# A nanobody against a DUF2063 domain-containing protein

A helical tryptophan, close to a phenylalanine-bearing loop and a proline-rich loop, marked the site on this target, a DUF2063 domain-containing protein from Alphaproteobacteria. Every structure and binding outcome described here was computed, not measured.

Target sequence: MSLAALQQEFMGHVLDEERPLPRHWDARMGEGLAIYRNAYRTRLIDALRETSPKTALWVGDEAFAQAAAHRLILHPPQGWTLDLIGEGFVETLEELFAADPDVADLAWLEWAMHLAFTAPDCPPMDAAGFAEATSDFGEEDWATMRLAFMPSLHVRAVSRDCGALWRALEREEPPANAPLPESPMHCIVWREGLEPVFAQVPARDGNHLAAMRAGSSFGEICAALAEELPADQAAAEAGAMLGDWIGRGIVQGVSSGLPVAG

Starting nanobody: QVQLQESGGGLVQPGGSLRLSCAASGFTFSSYRMSWVRQAPGEGREWVSAIWPDGTLKYYADSVKGRFTIARDNVKNTLYLLMDSLKSDDTAVYYCARLVFSVDLGGSIEIWGQGTQVTVSS

Predicted complex (target, then binder):
């Protein structure tokens, strides 16, 4: 057996506790595996706690460690780096704490801020740059307009103000266990310079931001708004949302025309 | 088994003071967020105050902020609520509660004591 094959076999047992021990391993190898497995899991749980400290404080150390262990056992990390240890952890919390959505929303906010911090540098498009890029737009250009968003931008629909919870924990003034009032909204995260920031936006605005981030055209946004509002109000609302996004610095660029098939 | 036993309630005049205690047993008291919840006759429950395991984070409802003080003694496994400047609106049954998030039960669980009556009247 090659050294590489032995290393792969050993890691298979670290990641899957129910895997039968190879017959050529003696009892000391089985005991060494158990010790290494516990230390490995502890390091991964500590890494998750470092990226999700407010979530850990909110649910408590025991519940956090159990949720983290659940994630790491069922979805072992790929490779040796811990940079993406938090990937998929929010989904695990959504499953485990379905009755308390603030847990997953808070963890998402912490993870999104981590991703925003590490995102590639990119200059945002300002109002002058947008005006210049759209200076010769006709009706069809506006209808087919698409936006490129900053790589630091992350968007999530939430039912309660997870940003308020985050800020209360940051100030060491946590809210009571009584749930915050339901208030459907989106939480958006991005980076200003070197600092991750976030805001809450109305649910309708957040839905359209998410749609354009996924590739919808401005014309599709206008059409959706026109189904609910008079035409002049729909146009004004679409313009206000666009101005808000440019003003926040979350837009990287603008294009028009039909999407090019890849 | 988990037990929470409140004591220290009674009848006081407006402006008076009381100290409530909650003796905890059957679990590692120092590992859990503890709270005081009150219920006035014919009303819903109100979270009055909460304190995190090591005592560094505390919550107070606006209605009691500046008048009530929560404390815990992790050696004696006892939760306290010091109530000053009592008002008639503070009349209620006061419950000690343990909050825990449970992966097995898919959410948060509260375990409650029997309660102690506080009555503020002239």
């Amino acid at each position: 057996m090659s050294l590489a094959a032995l290393q792969q076999e050993f890691m298979g047992h670290v990641l899957d506790e129910e895997r039968p021990l190879p017959r050529h391993w003696d009892a000391r190898m089985g005991e060494g595996l158990a010790i290494y497995r516990n230390a490995y899991r502890t390091r991964l749980i500590d890494a998750l706690r470092e990226t999700s400290p407010k979530t850990a404080l909110w649910v408590g150390d025991e519940a956090f460690a159990q949720a983290a262990a659940h994630r790491l056992i069922l979805h072992p990390p790929q490779g040796w780096t811990l940079d993406l240890i938090g990937e998929g952890f929010v989904e695990t919390l959504e499953e485990l704490f379905a009755a308390d959505p603030d847990v997953a929303d808070l963890a998402w906010l912490e993870w999104a801020m981590h991703l925003a911090f590490t995102a590639p540098d990119c200059p945002p498009m300002d109002a002058a740059g947008f005006a210049e890029a759209t200076s010769d737009f006709g009706e069809e250009d506006w209808a087919t307009m698409r936006l490129a968003f900053m790589p630091s931008l992350h968007v999530r629909a939430v039912s309660r103000d997870c940003g308020a919870l985050w800020r209360a924990l940051e100030r060491e003034e946590p809210p009571a266990n009584a749930p915050l009032p339901e208030s459907p909204m989106h939480c958006i995260v991005w980076r200003e310079g070197l600092e991750p920031v976030f805001a809450q936006v109305p649910a309708r605005d957040g839905n359209h931001l998410a749609a354009m981030r996924a590739g919808s055209s401005f014309g599709e946004i206008c059409a959706a708004l026109a189904e609910e509002l008079p035409a002049d109000q729909a146009a004004a609302e679409a313009g206000a949302m666009l101005g808000d996004w440019i003003g926040r610095g979350i837009v990287q660029g603008v294009s028009s025309g039909l999407p090019v098939a890849g | 088994q988990v037990q929470l036993q409140e004591s220290g309630g009674g009848l006081v005049q407006p402006g008076g003071s009381l100290r409530l205690s909650c003796a905890a047993s059957g679990f590692t008291f120092s590992s859990y967020r503890m709270s005081w919840v009150r219920q006035a006759p014919g009303e819903g429950r109100e979270w009055v105050s909460a304190i995190w395991p090591d005592g560094t984070l505390k919550y107070y409802a606006d209605s009691v902020k500046g008048r009530f003080t929560i404390a815990r003694d992790n050696v004696k496994n006892t939760l306290y609520l010091l109530m000053d400047s009592l008002k008639s609106d503070d009349t209620a049954v006061y419950y000690c509660a343990r909050l825990v998030f449970s992966v097995d039960l898919g959410g948060s669980i509260e375990i409650w004591g029997q309660g102690t009556q506080v009555t503020v009247s002239s």

Numbering ran sequentially along each chain. In the starting model, binder Phe101 in CDR3 nestled among target Trp58, Val59, Phe97, Asp100 and Val103, while CDR2 and framework Trp47 lay along the proline-rich loop. Each mutant was made from, and compared with, the best design so far, the incumbent.

## 1. L99H+E110D

The CDR3 swaps L99H+E110D ranked far worse than the start. Binder Leu99 had rested against target Asn177, and binder Glu110 had hydrogen-bonded to it. Both partners of that asparagine changed at once, and the mutant could not be placed reliably.

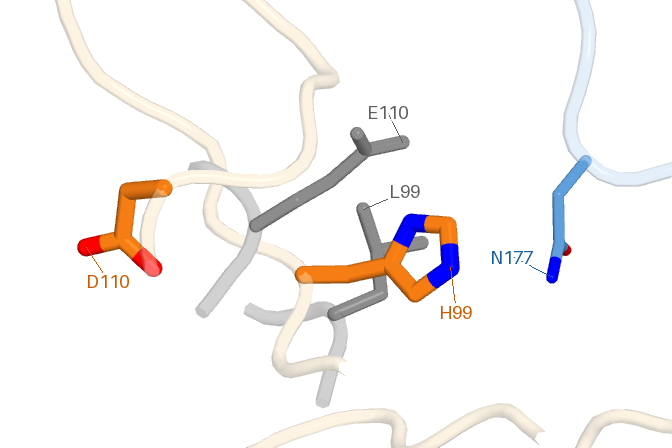
L99H+E110D beside target Asn177, with old side chains gray, new ones orange and the target's residue blue. The close-ups each come from a single predicted structure, whose polar contacts are dashed; the description keeps to bonds found in a majority of the models.

## 2. R33H+Y59F

With R33H+Y59F, predicted binding was greatly reduced. Arg33 in CDR1 had hydrogen-bonded to the backbone of target Trp58, and Tyr59 in CDR2 had covered target Pro175 and Ala176. Histidine may have been too short to reach that backbone, but no dependable model emerged to confirm it.

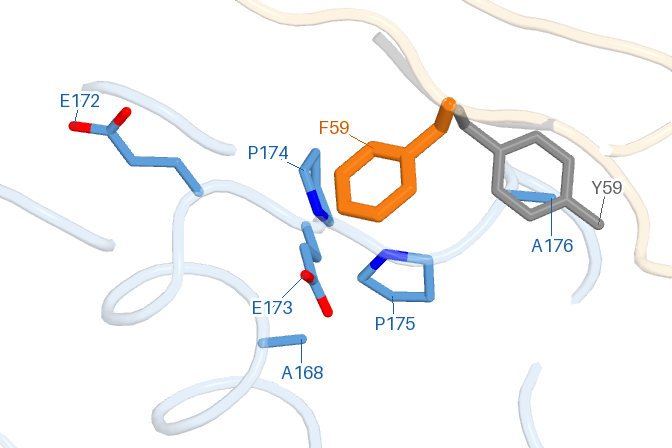
Y59F laid onto the incumbent's pose, near target Pro174, Pro175 and Ala176.

## 3. T56R+V103I

T56R+V103I scored far above the start and became the incumbent. In CDR2, Thr56 had lacked a steady partner, whereas Arg56 formed a salt bridge with target Glu172. In CDR3, Ile103 kept valine's contacts with target Leu96 and Phe97 and exchanged target Gln66 for Ala67. Binder Gly106 also gained a backbone-to-backbone hydrogen bond with target Ala98. Charge pairing, fuller hydrophobic packing or both could have accounted for the gain.

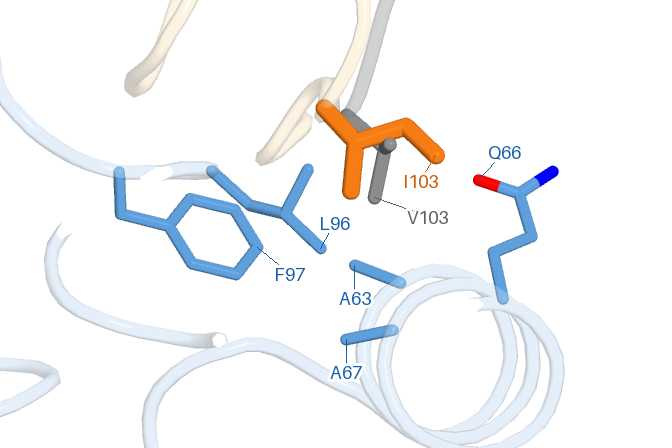
V103I among target Ala63, Gln66, Ala67, Leu96 and Phe97.

## 4. F101E+I103M

F101E+I103M was expected to reduce affinity sharply. Binder Phe101 and Ile103 had shared the largely hydrophobic patch around target Phe97, and their replacements had no trustworthy placement. Glutamate there would probably have buried a charge near target Asp100, although methionine may have contributed too.

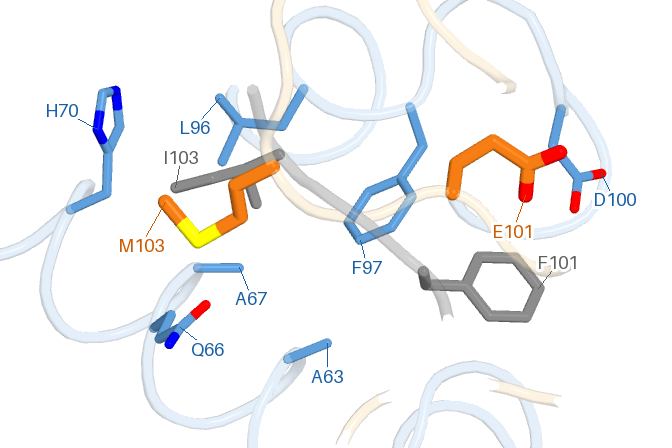
F101E+I103M with target Gln66, Leu96, Phe97 and Asp100.

## 5. I103V+G106N

The mutant carrying I103V+G106N scored far below the incumbent. Binder Ile103 had lain against target Ala67, Leu96 and Phe97, and the binder's Gly106 backbone had paired with target Ala98 and Ala99. No convincing complex resulted. Since valine had fitted in the starting design, I suspected that the loop needed glycine's flexibility, but the swaps were not separated.

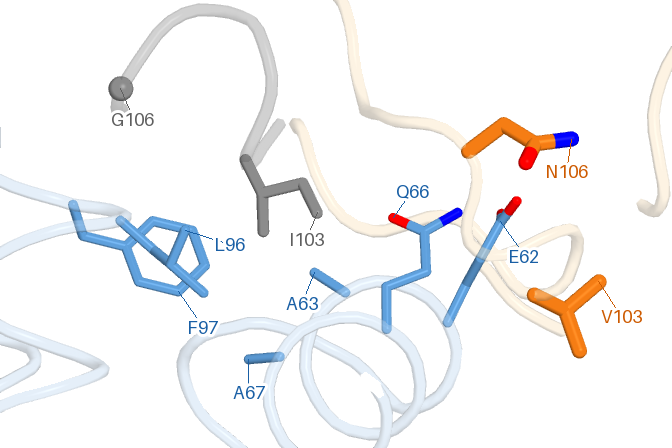
I103V+G106N superimposed on the incumbent's pose, with target Gln66, Ala67, Leu96 and Phe97.

## 6. L99H+E110D

Tried on the new incumbent, L99H+E110D again ranked far worse. Binder His99 still touched target Asn177, but Asp110, a methylene shorter than glutamate, lost the hydrogen bond to it. Binder Ser35 picked up a bond to that asparagine. Further along CDR3, Ile103 left target Phe97 and Gly106 lost its backbone pairing, suggesting that the disturbance had spread through the loop.

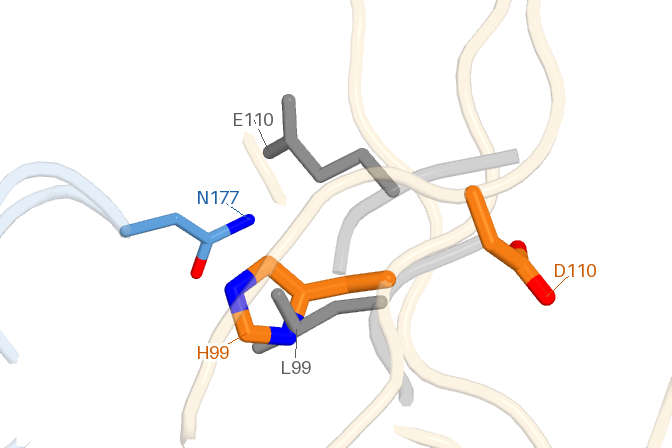
L99H+E110D next to target Asn177.

## 7. R33K+F101Y

Predicted binding fell steeply with R33K+F101Y. In the incumbent, binder Arg33 had leaned on target Trp58 and hydrogen-bonded to target Asn177 and the backbones of Trp58 and Ala176. Lysine retained only Asn177, perhaps because an amine cannot span as many partners as a guanidinium group. Binder Tyr101 hydrogen-bonded to target Trp58 instead of packing against it, while keeping its other neighbours. Both swaps thus gave up packing on the same tryptophan.

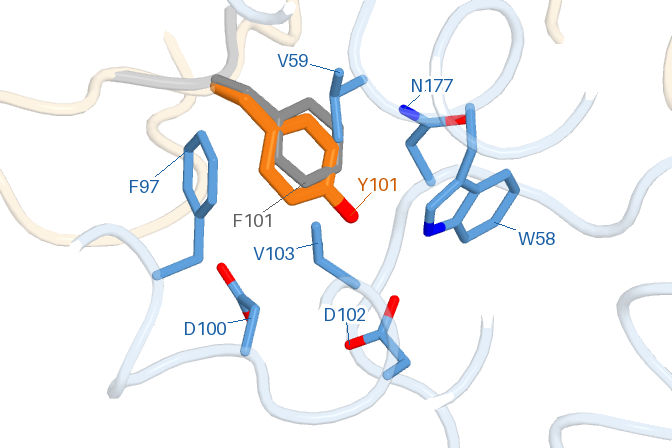
F101Y among target Trp58, Val59, Phe97, Asp100 and Val103.

## 8. L99D+S108P

L99D+S108P ranked far below the incumbent, and its position on the target was uncertain. Binder Ser108 had held target Asp100 through both backbone and side-chain hydrogen bonds, and proline offered neither an amide hydrogen nor a hydroxyl. Aspartate also put a charge where binder Leu99 had met target Asn177. Either change could have been costly.

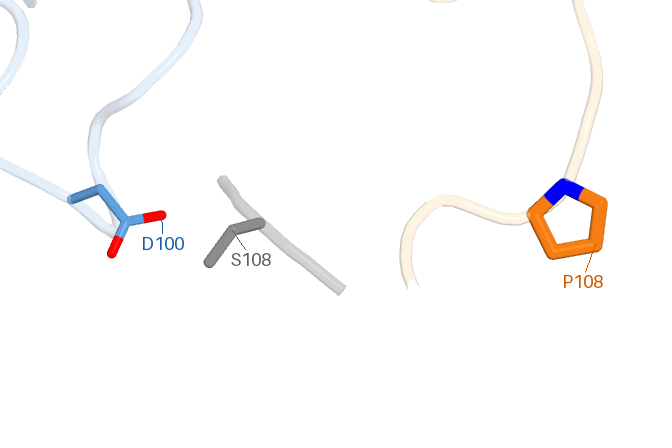
S108P laid onto the incumbent's pose, beside target Asp100.

## 9. G107H+S108D

A large reduction in affinity was predicted for G107H+S108D. Binder Gly107 had only grazed the target loop from Leu96 to Asp100, where binder Ser108 was anchored. Histidine may have crowded that loop, and aspartate may have repelled target Asp100, but the model was too uncertain to show either effect.

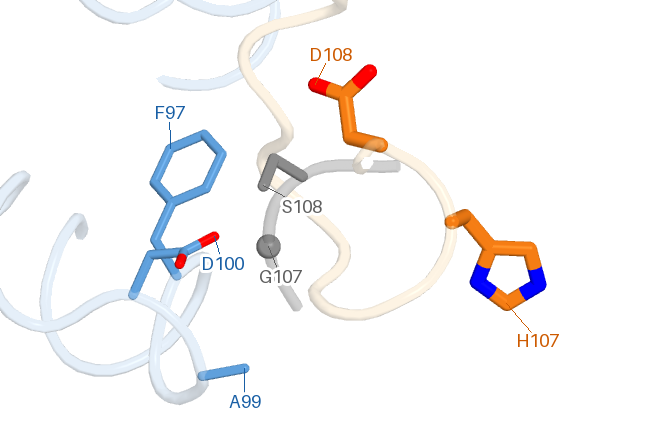
G107H+S108D overlaid on the incumbent's pose, with target Phe97, Ala99 and Asp100.

## 10. L99F+D104E

L99F+D104E improved predicted binding, and both swaps joined T56R+V103I in the incumbent. Binder Phe99 sat against target Asn177 as leucine had, neither acidic residue at binder position 104 made a lasting contact, and binder Trp47 lost touch with target Ala176. The ring may have filled the space better, but the contacts did not explain the gain.

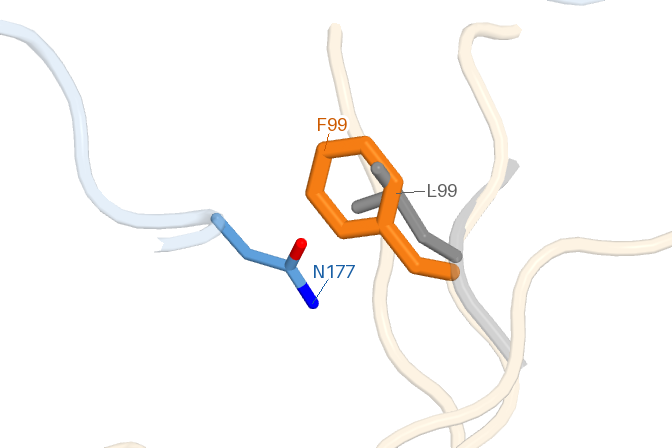
L99F beside target Asn177.

## 11. R33F+I103W

R33F+I103W scored far below the new incumbent and gave no credible binding geometry. Phenylalanine could not supply binder Arg33's hydrogen bonds to target Trp58 and Asn177. Tryptophan may also have been too bulky for the spot where binder Ile103 now met target Gln66, Leu96 and Phe97.

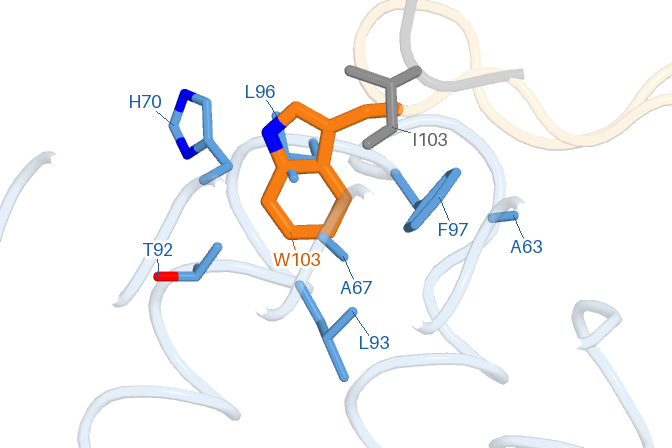
I103W laid onto the incumbent's pose, among target Ala67, His70, Leu96 and Phe97.

## 12. F99H+E110D

For F99H+E110D, predicted binding was much reduced. Binder His99 stayed against target Asn177, while Asp110 again failed to keep glutamate's hydrogen bond. The binder's Gly107 backbone gained a bond to target Asp100, but binder Arg33, Trp47 and Ile103 lost their packing with target Trp58, Ala178 and Phe97, respectively. Because His99 and Asp110 had always appeared together, neither could be blamed alone.

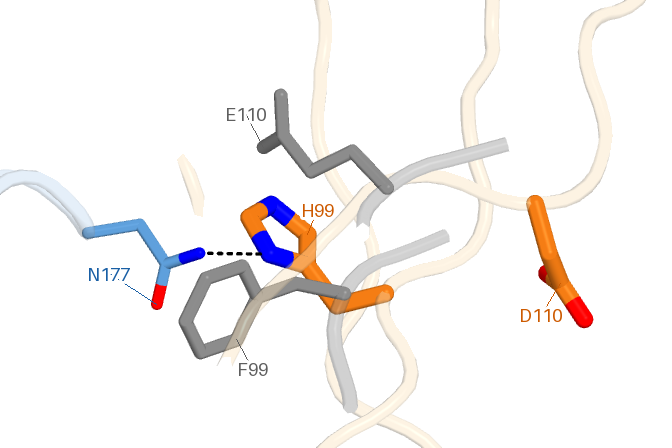
F99H+E110D around target Asn177.

## 13. R33T+G106M

The pair R33T+G106M ranked far worse, with no reliable placement on the target. Threonine was probably too short to bridge target Trp58 and Asn177 as binder Arg33 had. Methionine added bulk where binder Gly106, by now, merely skimmed target residues Leu96 to Asp100.

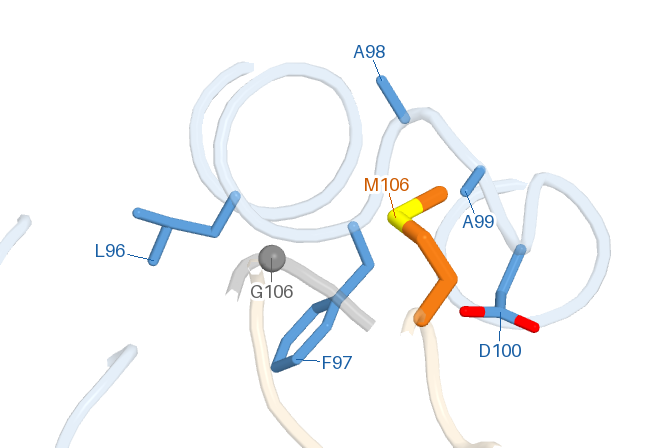
G106M superimposed on the incumbent's pose, along target Leu96 to Asp100.

## 14. L57V+E104A

L57V+E104A scored below the incumbent and was not kept. Binder Val57 in CDR2 retained the contacts with target Leu57, Glu172 and Pro174, and binder Ala104, like glutamate before it, had no steady partner. The smaller valine may have fitted less snugly, but the contacts left the loss unexplained.

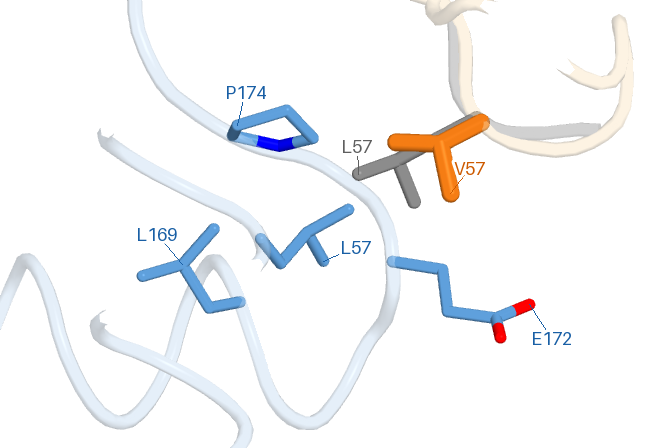
The binder's L57V swap with target Leu57, Leu169, Glu172 and Pro174.

## The final design and what the target wanted

The best design, mutant 10, carried T56R+L99F+V103I+D104E. It ranked far better than the start, and its interface was predicted with moderate confidence.

Final nanobody: QVQLQESGGGLVQPGGSLRLSCAASGFTFSSYRMSWVRQAPGEGREWVSAIWPDGRLKYYADSVKGRFTIARDNVKNTLYLLMDSLKSDDTAVYYCARFVFSIELGGSIEIWGQGTQVTVSS

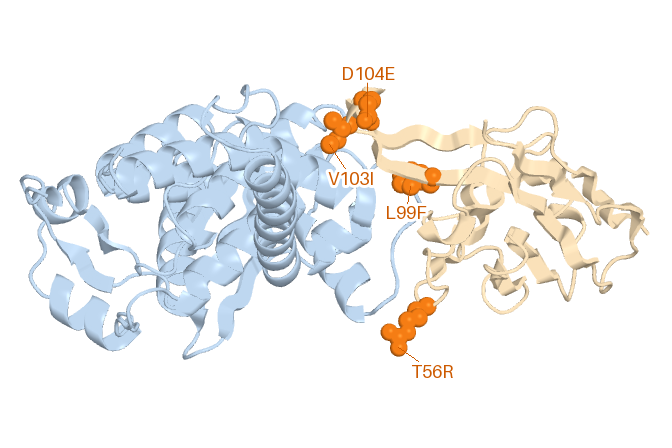
The final complex, with the target pale blue, the binder pale orange and side chains differing from the start as orange spheres.

The predictions favored hydrophobic side chains on the patch around target Trp58 and Phe97, supplied by binder Phe101 and Ile103, with binder Trp52, Leu57 and Tyr59 against the proline-rich loop. They also favored long polar side chains, binder Arg33 and Glu110, reaching target Asn177, with binder Phe99 alongside, and a small hydrogen-bond donor, binder Ser108, facing target Asp100. Binder Arg56 arrived with the large gain, although its salt bridge was not among the final contacts.

Since every mutant combined swaps, these preferences remained inferences. The predictions disfavored mutants that replaced binder Arg33, shortened Glu110, added polarity at binder positions 99 or 101, removed Ser108's hydrogen-bond donors, or enlarged CDR3's Gly106 and Gly107.